The target is SCP domain-containing protein from *Mesocestoides corti*, and the binder is a 90-residue minibinder.

Target sequence: MLKLLSLLILTWHVLAEVPTDEERKAILECHTSLREHVNPPASNMMLMNYSIEMENLAVTYFADCRPPRNREPFQGTFELLFHDLPEKSQYVQELCKVNGNDYDYEKDDCSRSCREYYHMVRATLTQVGCALKACPNRNDASNSTYTLVCIYKPG

Starting binder sequence: DKLEEYLSKVKEIIERSKDGGEKLEQKRKLFEKLQAAAAVYKEVKAAGDDEDALADAAVDLYELMEEASDLMPFGMTGQDLQDVVFQELN

Modelled complex:
Amino acid sequence: MLKLLSLLILTWHVLAEVPTDEERKAILECHTSLREHVNPPASNMMLMNYSIEMENLAVTYFADCRPPRNREPFQGTFELLFHDLPEKSQYVQELCKVNGNDYDYEKDDCSRSCREYYHMVRATLTQVGCALKACPNRNDASNSTYTLVCIYKPG
Amino acid sequence: DKLEEYLSKVKEIIERSKDGGEKLEQKRKLFEKLQAAAAVYKEVKAAGDDEDALADAAVDLYELMEEASDLMPFGMTGQDLQDVVFQELN
Repeated sequence: MLKLLSLLILTWHVLAEVPTDEERKAILECHTSLREHVNPPASNMMLMNYSIEMENLAVTYFADCRPPRNREPFQGTFELLFHDLPEKSQYVQELCKVNGNDYDYEKDDCSRSCREYYHMVRATLTQVGCALKACPNRNDASNSTYTLVCIYKPG
Repeated sequence: DKLEEYLSKVKEIIERSKDGGEKLEQKRKLFEKLQAAAAVYKEVKAAGDDEDALADAAVDLYELMEEASDLMPFGMTGQDLQDVVFQELN
């Protein structure tokens, strides 16, 4: 029993992770750069700050590798999930690859994949916080991957 | 009803896409799962006697709506999804 509890604690530690201060800075810089270079330029783009409060929400949002059953703690927020990441050491790099190349602002239309871009450049956002969660691959439950969860405010 | 409006829009986008063969069939199968999850959610909500079952049905539906938003190039936000499933406006 004691060894089983110790194993569960070690497994929990490996599966849940918050960014380092350097990673927090990089996450914010990626968002700021993307938001400053939207096409067409936005005159109403709010300044975004990294938020420990949103980071704490990100830790709990995907605790079961599924959306939460109780959404009241997340009122007024918005979430963005990056599923099936193969390595935790590169999640900031994957986040920073998001771009607006597929989005046509005049038609409000997307040629391939715009979900991340569309949400990350929402002009009203002022806060972001992220956490990494080890989760089974959605297509192969025997393969463990990572999901990056970012919580934004206002939602 | 917002859920039926959402389902109708998803169906239209999938059928108007230029995808062919296997990719189109994968999207149609996802839509079938959405319809099934929506039906379960409505049935459990109408019965009104099992809060845990309603919460489970809502999470199942929300997961599928998130997966569907990955496939569709339109601007549905997470708040729109929450409004459809979790925030009753009436």

Every structure and outcome described here was computed by a prediction model, not measured, and real binding may differ.

## Round 1: four mutations across helices 3 and 4

Each round changed the template, meaning the best design so far; here that was the starting binder. The mutations were p.Asp52Glu, p.Glu63Lys and p.Ser69Ala in helix 3, and p.Gln82Leu in helix 4. Asp52 formed a salt bridge with the target's Arg69, and its backbone hydrogen-bonded to the same residue. Glu63 lay against the target's Arg66 and Pro67 and formed a salt bridge with Arg66. Ser69 only grazed the target's Arg115, while Gln82 rested on Arg71 and hydrogen-bonded to Glu79.

When these four mutations were put into the binder, affinity for the target was predicted to fall sharply, so the template stayed as it was. The model could not place the variant reliably, so there were no new contacts to interpret. Lys63 would bring a positive charge towards Arg66, which may have contributed, but the round cannot separate the four changes.

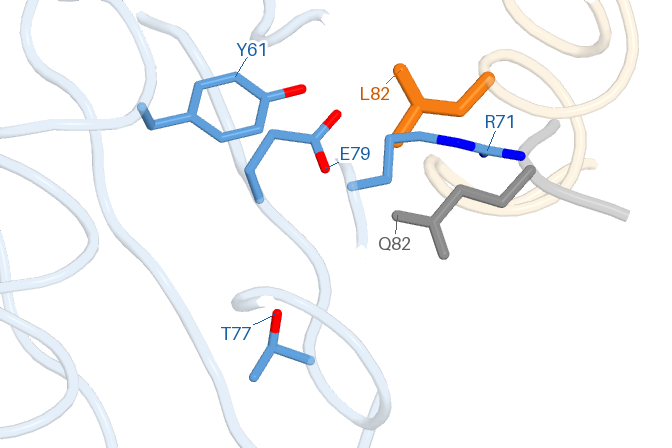
Close-up of p.Gln82Leu with the target's Tyr61, Arg71, Thr77 and Glu79; the old side chain is gray, the new one orange and the target's residues blue. Throughout, dashed lines are the polar contacts of just the one model drawn; a bond that most other predictions lack is treated as absent in the text.

## Round 2: the loop and the end of helix 4

The mutations were p.Pro73Lys, in the loop between helices 3 and 4, and p.Phe86Tyr, late in helix 4. Pro73 rested against the target's Cys110, and Phe86 against its Arg71.

Relative to the running best, the pair was predicted to make the interaction with the target neither stronger nor weaker, and the template was kept. Lys73 still touched Cys110 and added Arg112, while Tyr86 made only marginal contact with Arg71 and Glu79. The binder also shifted: its Ala55 now met Arg69, and its Met76 met Tyr103 and gained a backbone hydrogen bond to Asp108, but Thr77 left His119. Gains and losses may simply have offset each other.

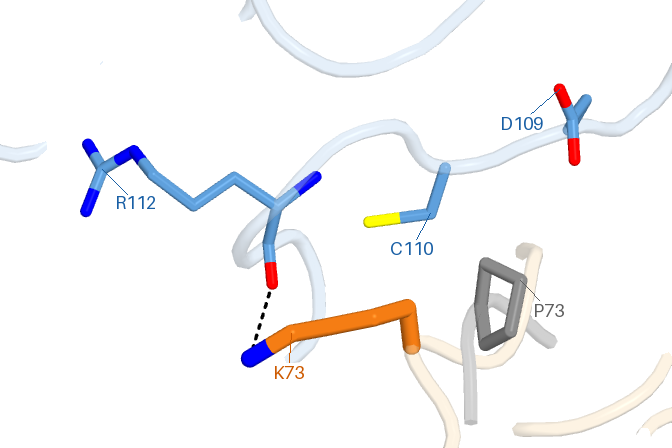
Close-up of p.Pro73Lys with the target's Asp109, Cys110 and Arg112.

## Round 3: two positions on helix 3

The mutations were p.Ala55Val and p.Asp60Asn, both in helix 3. Ala55 lightly touched the target's Arg69, and Asp60 formed a salt bridge with Arg66.

The double variant was annotated as affinity-lowering by the model, and the template did not change. Val55 made fuller contact with Arg69, but Asn60 had no steady partner on the target. Nearby, the binder's Asp52 lost its salt bridge with Arg69, Val59 lost its contact with Arg69, and Tyr62 came away from Arg71. Asn carries no charge to pair with Arg66, a likely part of the loss, though the two mutations were not tested apart.

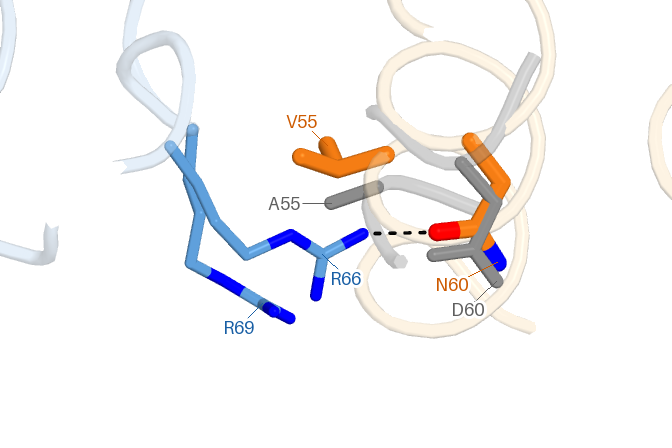
Close-up of p.Ala55Val and p.Asp60Asn with the target's Arg66 and Arg69.

## Round 4: three helix 3 positions and one on helix 4

The mutations were p.Asp52Trp, p.Tyr62Leu and p.Glu63Gln in helix 3, with p.Thr77Glu in helix 4. Asp52 and Glu63 held their salt bridges with the target's Arg69 and Arg66. Tyr62 lay over Pro67 and Arg71 and hydrogen-bonded to Glu79, and Thr77 rested on His119.

The four-mutation variant's engagement with the target was predicted to fade, and the template was retained. Trp52 covered Arg69 and Leu62 still covered Pro67 and Arg71, but the hydrogen bond to Glu79 was gone. Gln63 kept a hydrogen bond to Arg66 without the salt bridge. Glu77 sat near Asp108, with a backbone hydrogen bond to it. New contacts from the binder's Asp70 to Arg138, and from Met76 to Tyr103 and Asp108, did not make up the difference. A plausible reason is charge: two acids facing arginines were lost, and a new one was placed near an aspartate.

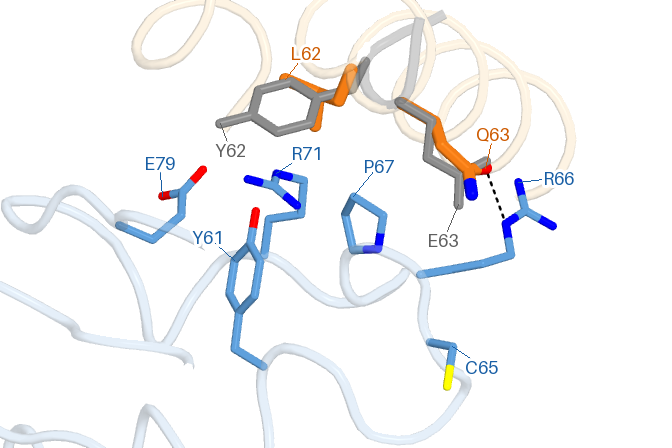
Close-up of p.Tyr62Leu and p.Glu63Gln with the target's Tyr61, Cys65, Arg66, Pro67, Arg71 and Glu79.

## Round 5: position 79 on helix 4

The single mutation was p.Gln79Arg, in helix 4. Gln79 rested against the target's Gly155.

When p.Gln79Arg was put into the binder, affinity for the target was predicted to hold, and the template was unchanged. The pose shifted, and Arg79 now lay against Arg115, Tyr118 and His119. The binder's Asp70 gained a salt bridge with Arg138, Pro73 reached Arg112 and Met76 reached Tyr118, while Thr77 lost His119. The long side chain found more surface, but its positive charge beside Arg115 may have cancelled the benefit.

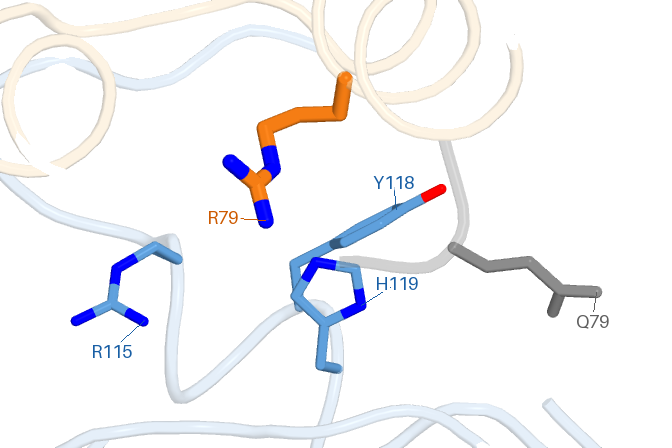
Close-up of p.Gln79Arg, with the old binder laid onto the new pose, and the target's Arg115, Tyr118 and His119.

## Round 6: two small residues enlarged

The mutations were p.Ala55Ile and p.Ser69Glu, both in helix 3. Ala55 lightly touched the target's Arg69, and Ser69 lightly touched Arg115.

Relative to the running best, this pair was predicted to make the interaction with the target weaker, so the template stood. Ile55 now lay against Arg69, and Glu69 against Arg115. In the shifted pose, the binder's Lys23 hydrogen-bonded to the backbone of Ser111, Val59 moved from Arg69 to Arg66, Thr77 met Phe78, and Tyr62 left Arg71. These contacts do not clearly explain the drop.

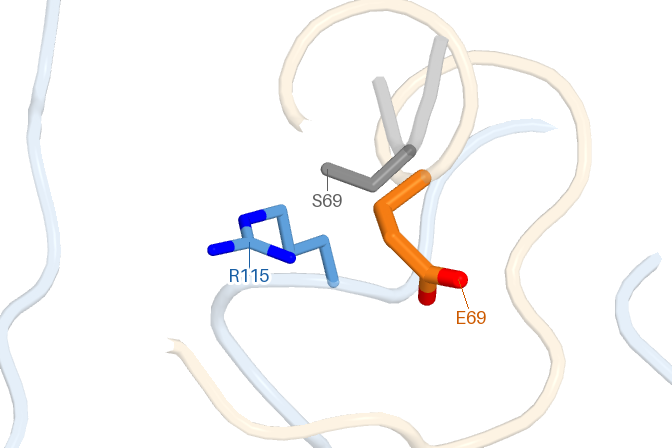
Close-up of p.Ser69Glu with the target's Arg115.

## Round 7: two acids on helix 3

The mutations were p.Asp56Gln and p.Glu63Arg, in helix 3. Asp56 formed a salt bridge with the target's Arg69. Glu63 formed one with Arg66 and also lay against Pro67.

The variant was annotated as affinity-lowering by the model, and the template carried on. Gln56 only brushed Arg138, and Arg63 had no steady contact. The binder's Asp52 and Asp60 lost their salt bridges with Arg69 and Arg66, and Val59 left Arg69. Elsewhere, Lys27 gained a salt bridge with Asp109, Asp19 came near that same acid, and the backbones of the binder's Asp70 and the target's Cys114 hydrogen-bonded. Removing negative charge opposite two arginines probably hurt, and Arg63 would tend to repel Arg66.

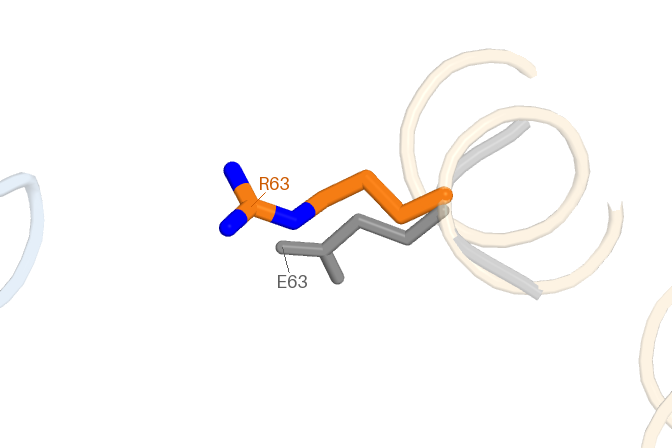
Close-up of p.Glu63Arg, with the old binder laid onto the new pose and no target residue close enough to be drawn.

## Round 8: late in helix 4

The single mutation was p.Gln87Glu, near the end of helix 4. Gln87 made only slight contact with the target's Gln75.

The p.Gln87Glu variant's engagement with the target was predicted to remain steady, and the template was not replaced. Glu87 had no lasting contact. With so little contact there to begin with, there was probably little to lose.

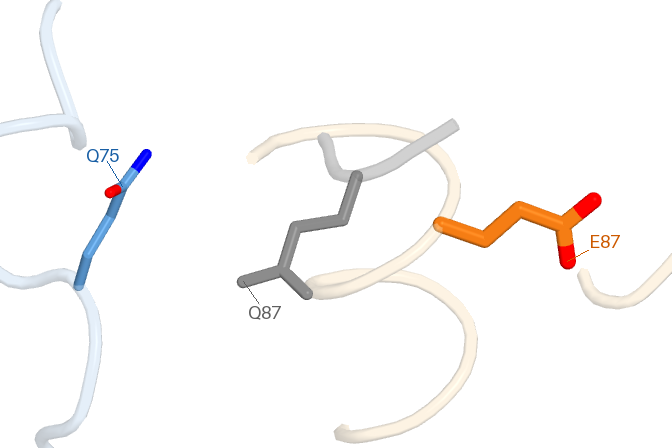
Close-up of p.Gln87Glu with the target's Gln75.

## Round 9: position 69 alone

The single mutation was p.Ser69Thr, in helix 3. Ser69 sat at the edge of contact with the target's Arg115.

When p.Ser69Thr was put into the binder, affinity for the target was predicted to hold, and the template stayed in place. Thr69 lay more fully against Arg115. The pose shifted, bringing the binder's Ala55 to Arg69, Asp70 into a salt bridge with Arg138 and Met76 to Tyr103, while Thr77 left His119 and Phe86 left Arg71. The extra methyl group adds a little contact surface, apparently too little to change the ranking.

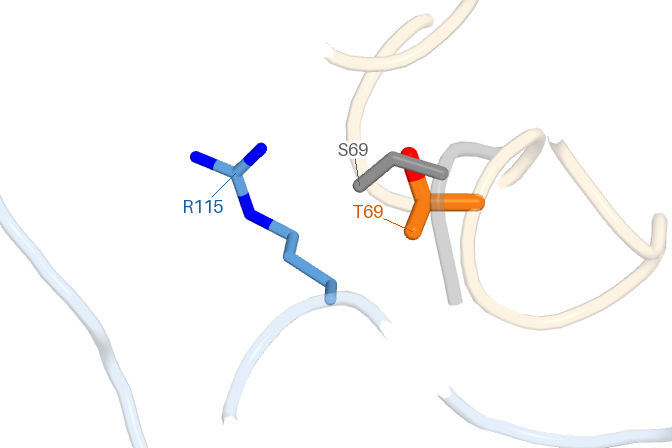
Close-up of p.Ser69Thr with the target's Arg115.

## Round 10: four mutations through the center

The mutations were p.Tyr62Ile, p.Glu63Arg and p.Glu66Lys in helix 3, and p.Met76Ile in helix 4. Tyr62 covered the target's Pro67 and Arg71 and hydrogen-bonded to Glu79. Glu63 paired with Arg66. Glu66 rested on Leu81 and His83 and hydrogen-bonded to His83, while Met76 made a backbone hydrogen bond to His119.

Relative to the running best, the combination was predicted to make the interaction with the target much weaker, and the template was kept. Again the model gave no reliable placement, so no new contacts can be read. Two acids became bases on a surface rich in arginine, which may have mattered, but the effects cannot be separated.

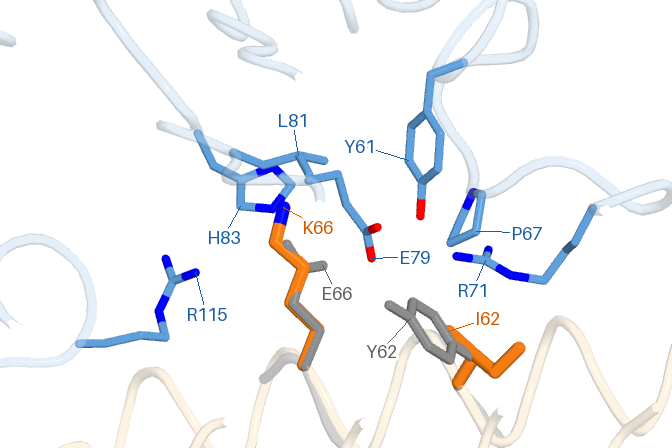
Close-up of p.Tyr62Ile and p.Glu66Lys, with the variant laid onto the earlier design's pose, and the target's Tyr61, Pro67, Arg71, Glu79, Leu81, His83 and Arg115.

## Round 11: two polar side chains

The mutations were p.Glu66Ala in helix 3 and p.Gln82Met in helix 4. Glu66 met the target's Leu81 and His83, with a hydrogen bond to His83. Gln82 met Arg71 and hydrogen-bonded to Glu79.

The double variant was annotated as affinity-lowering by the model, and the template was left alone. Neither Ala66 nor Met82 kept a steady contact, and in the shifted pose the binder's Thr77 lost His119. Neither new side chain can replace the lost hydrogen bonds, a likely cause of the drop.

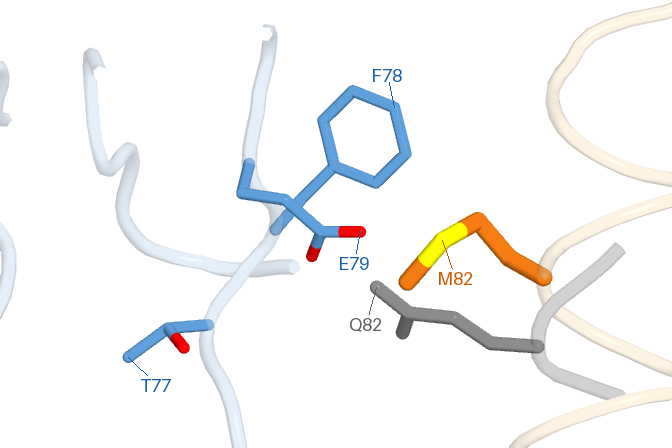
Close-up of p.Gln82Met, with the old binder laid onto the new pose, and the target's Thr77, Phe78 and Glu79.

## Round 12: position 79 again

The single mutation was p.Gln79Leu, in helix 4. As before, Gln79 rested on the target's Gly155.

The p.Gln79Leu variant's engagement with the target was predicted to intensify, and it became the new template. Leu79 lay against Arg115 and Tyr118. After a shift, the binder's Ala55 met Arg69, Tyr62 hydrogen-bonded to Tyr61 and Asp70 formed a salt bridge with Arg138, although Thr77 lost His119 and Phe86 lost Arg71. Arg79 had reached the same two residues without a gain, so an uncharged, nonpolar side chain seems to suit this spot better.

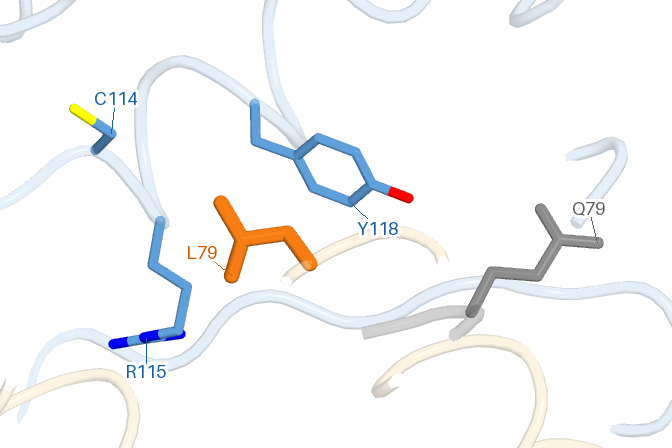
Close-up of p.Gln79Leu, with the old binder laid onto the new pose, and the target's Cys114, Arg115 and Tyr118.

## Round 13: the loop and the start of helix 4

The mutations were p.Pro73Ser in the loop and p.Met76Phe in helix 4. In the new template, Pro73 touched the target's Cys110 and Arg112. Met76 lay among Tyr103, Tyr117 and Tyr118, with a backbone hydrogen bond to Asp108.

When this pair was put into the binder, affinity for the target was predicted to rise, and both mutations were carried forward. Ser73 kept only Cys110. Phe76 kept all of Met76's contacts and added Val121. The binder's Gln87 gained a hydrogen bond to the backbone of the target's Gly76, while Glu63 lost its packing against Arg66 and Asn90 its hydrogen bond to Arg71. An aromatic ring suits a cluster of tyrosines, so Phe76 may have helped, but the pair was not split.

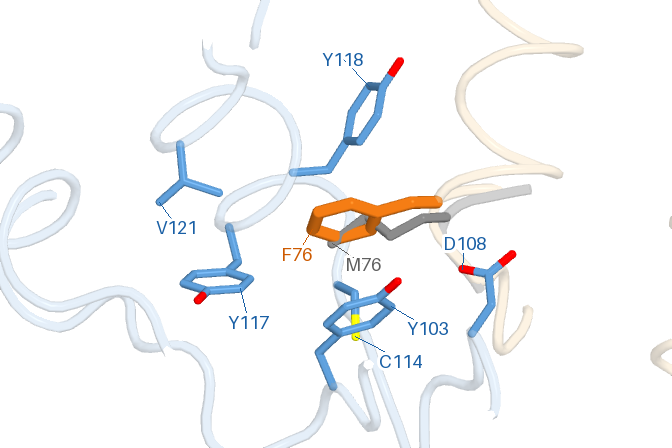
Close-up of p.Met76Phe with the target's Tyr103, Asp108, Cys114, Tyr117, Tyr118 and Val121.

## Round 14: four charge-preserving mutations

The mutations were p.Arg16Lys in helix 1, p.Glu66Asp and p.Asp70Glu in helix 3, and p.Asp80Glu in helix 4. Arg16 had no steady contact. Glu66 touched the target's Leu81 and His83, hydrogen-bonded to His83 and formed a salt bridge with Arg115. Asp70 sat near the like-charged Glu116, and Asp80 touched and hydrogen-bonded to Tyr118.

Relative to the running best, the set was predicted to make the interaction with the target stronger, and all four mutations entered the template. Glu70 lay against Arg115 and formed salt bridges with Arg115 and Arg138. Asp66 kept its hydrogen bond and salt bridge but not its packing, Glu80 kept only its packing, and Lys16 still touched nothing. The binder's Glu63, Ser73 and Asp83 gained contact with Arg66, Arg112 and Tyr118. Glu70's longer acidic side chain, now paired with two arginines, is a reasonable explanation, though not an isolated one.

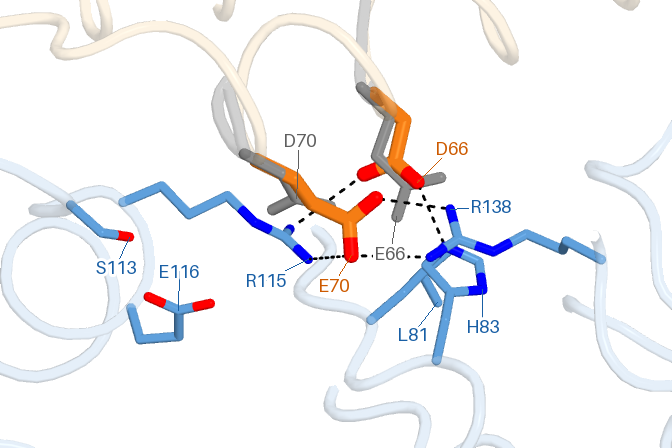
Close-up of p.Asp70Glu and p.Glu66Asp with the target's Leu81, His83, Ser113, Arg115, Glu116 and Arg138.

## Round 15: positions 52 and 73

The mutations were p.Asp52Phe in helix 3 and p.Ser73Glu in the loop. Asp52 formed a salt bridge with the target's Arg69. Ser73 touched Cys110 and Arg112 and hydrogen-bonded to the backbone of Arg112.

The double variant was annotated as strongly affinity-lowering by the model, so the template stayed. Phe52 barely met Arg69, and Glu73 lay against Arg112 and Ser113. In the shifted pose the binder's Phe86 regained Arg71, but Ala55 left Arg69, Glu70 lost its salt bridge with Arg115, and Phe76 lost its backbone hydrogen bond to Asp108. Phe cannot replace the charge that Asp52 offered Arg69, which may account for part of the fall.

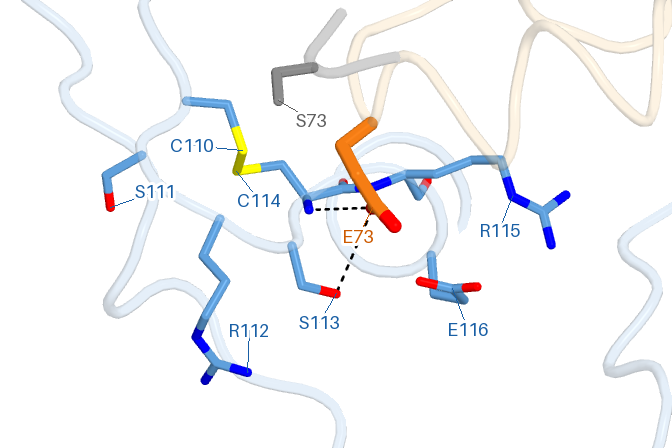
Close-up of p.Ser73Glu with the target's Cys110, Ser111, Arg112, Ser113, Cys114, Arg115 and Glu116.

## Round 16: positions 63 and 66

The mutations were p.Glu63Leu and p.Asp66Tyr, in helix 3. Glu63 lay against the target's Arg66 and Pro67, with a salt bridge to Arg66. Asp66 hydrogen-bonded to His83 and formed a salt bridge with Arg115.

The double variant's engagement with the target was predicted to fade severely, and the template was not changed. Leu63 kept only Pro67. Tyr66 touched Leu81 and Arg115, hydrogen-bonding to Arg115 and to the backbone of Leu81. The binder's Tyr62 left Arg71, and Glu70 lost Arg115 altogether. The new tyrosine contacts apparently did not repay the loss of two negative charges among arginines.

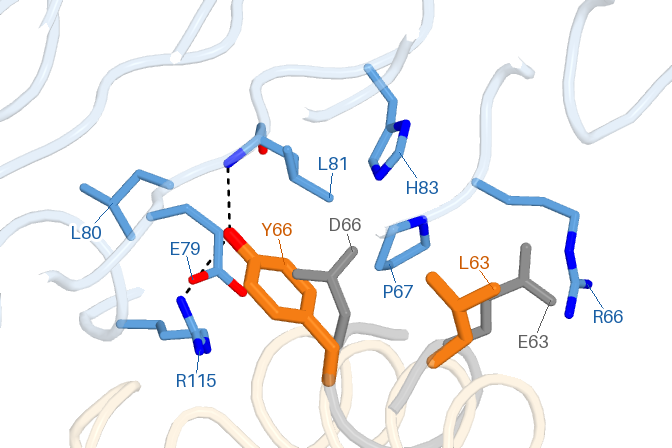
Close-up of p.Asp66Tyr and p.Glu63Leu with the target's Arg66, Pro67, Glu79, Leu80, Leu81, His83 and Arg115.

## What this target wants from a binder

The overall best was the design from Round 14, predicted to bind far better than the starting binder. It carries p.Arg16Lys, p.Glu66Asp, p.Asp70Glu, p.Pro73Ser, p.Met76Phe, p.Gln79Leu and p.Asp80Glu.

Final binder sequence: DKLEEYLSKVKEIIEKSKDGGEKLEQKRKLFEKLQAAAAVYKEVKAAGDDEDALADAAVDLYELMDEASELMSFGFTGLELQDVVFQELN

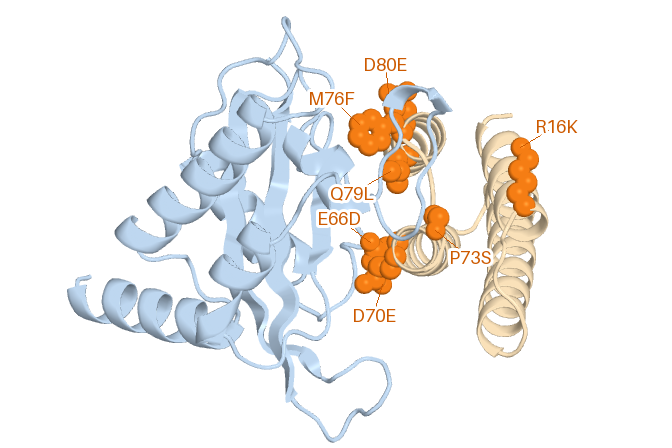
The whole final complex, with the target in pale blue, the binder in pale orange, and the side chains that differ from the start as orange spheres.

The predictions favor an acidic helix 3 facing the target's arginines. Asp52, Asp56, Asp60 and Glu63 pair with Arg69 and Arg66, and every round that altered one of them lost ground, though always with other mutations present. Even Glu for Asp52 came in a losing set. Positions 66 and 70 also favor acids: Asp66 and Glu70 arrived in a winning set, while Lys, Ala and Tyr at 66 all came in losing ones. Tyr62 is best kept, since Leu and Ile appeared only in losing combinations.

Helix 4 calls for something different. Position 79 gives the clearest lesson, because its mutations were tested alone: Leu was predicted to help, and Arg to change nothing. At 76, an aromatic Phe among Tyr103, Tyr117 and Tyr118 looks favorable, though it came with Ser73. Gln82 seems worth keeping, as Leu and Met both came in losing sets.

Things to avoid, on these predictions, are basic or neutral replacements in the acidic row, and an acid at 77, near Asp108. More contact is not enough by itself: bulkier residues at 55 touched Arg69 more fully, yet both came in losing pairs. Thr69 and Glu87, each tested alone, made no clear difference, so those positions appear more tolerant of small changes.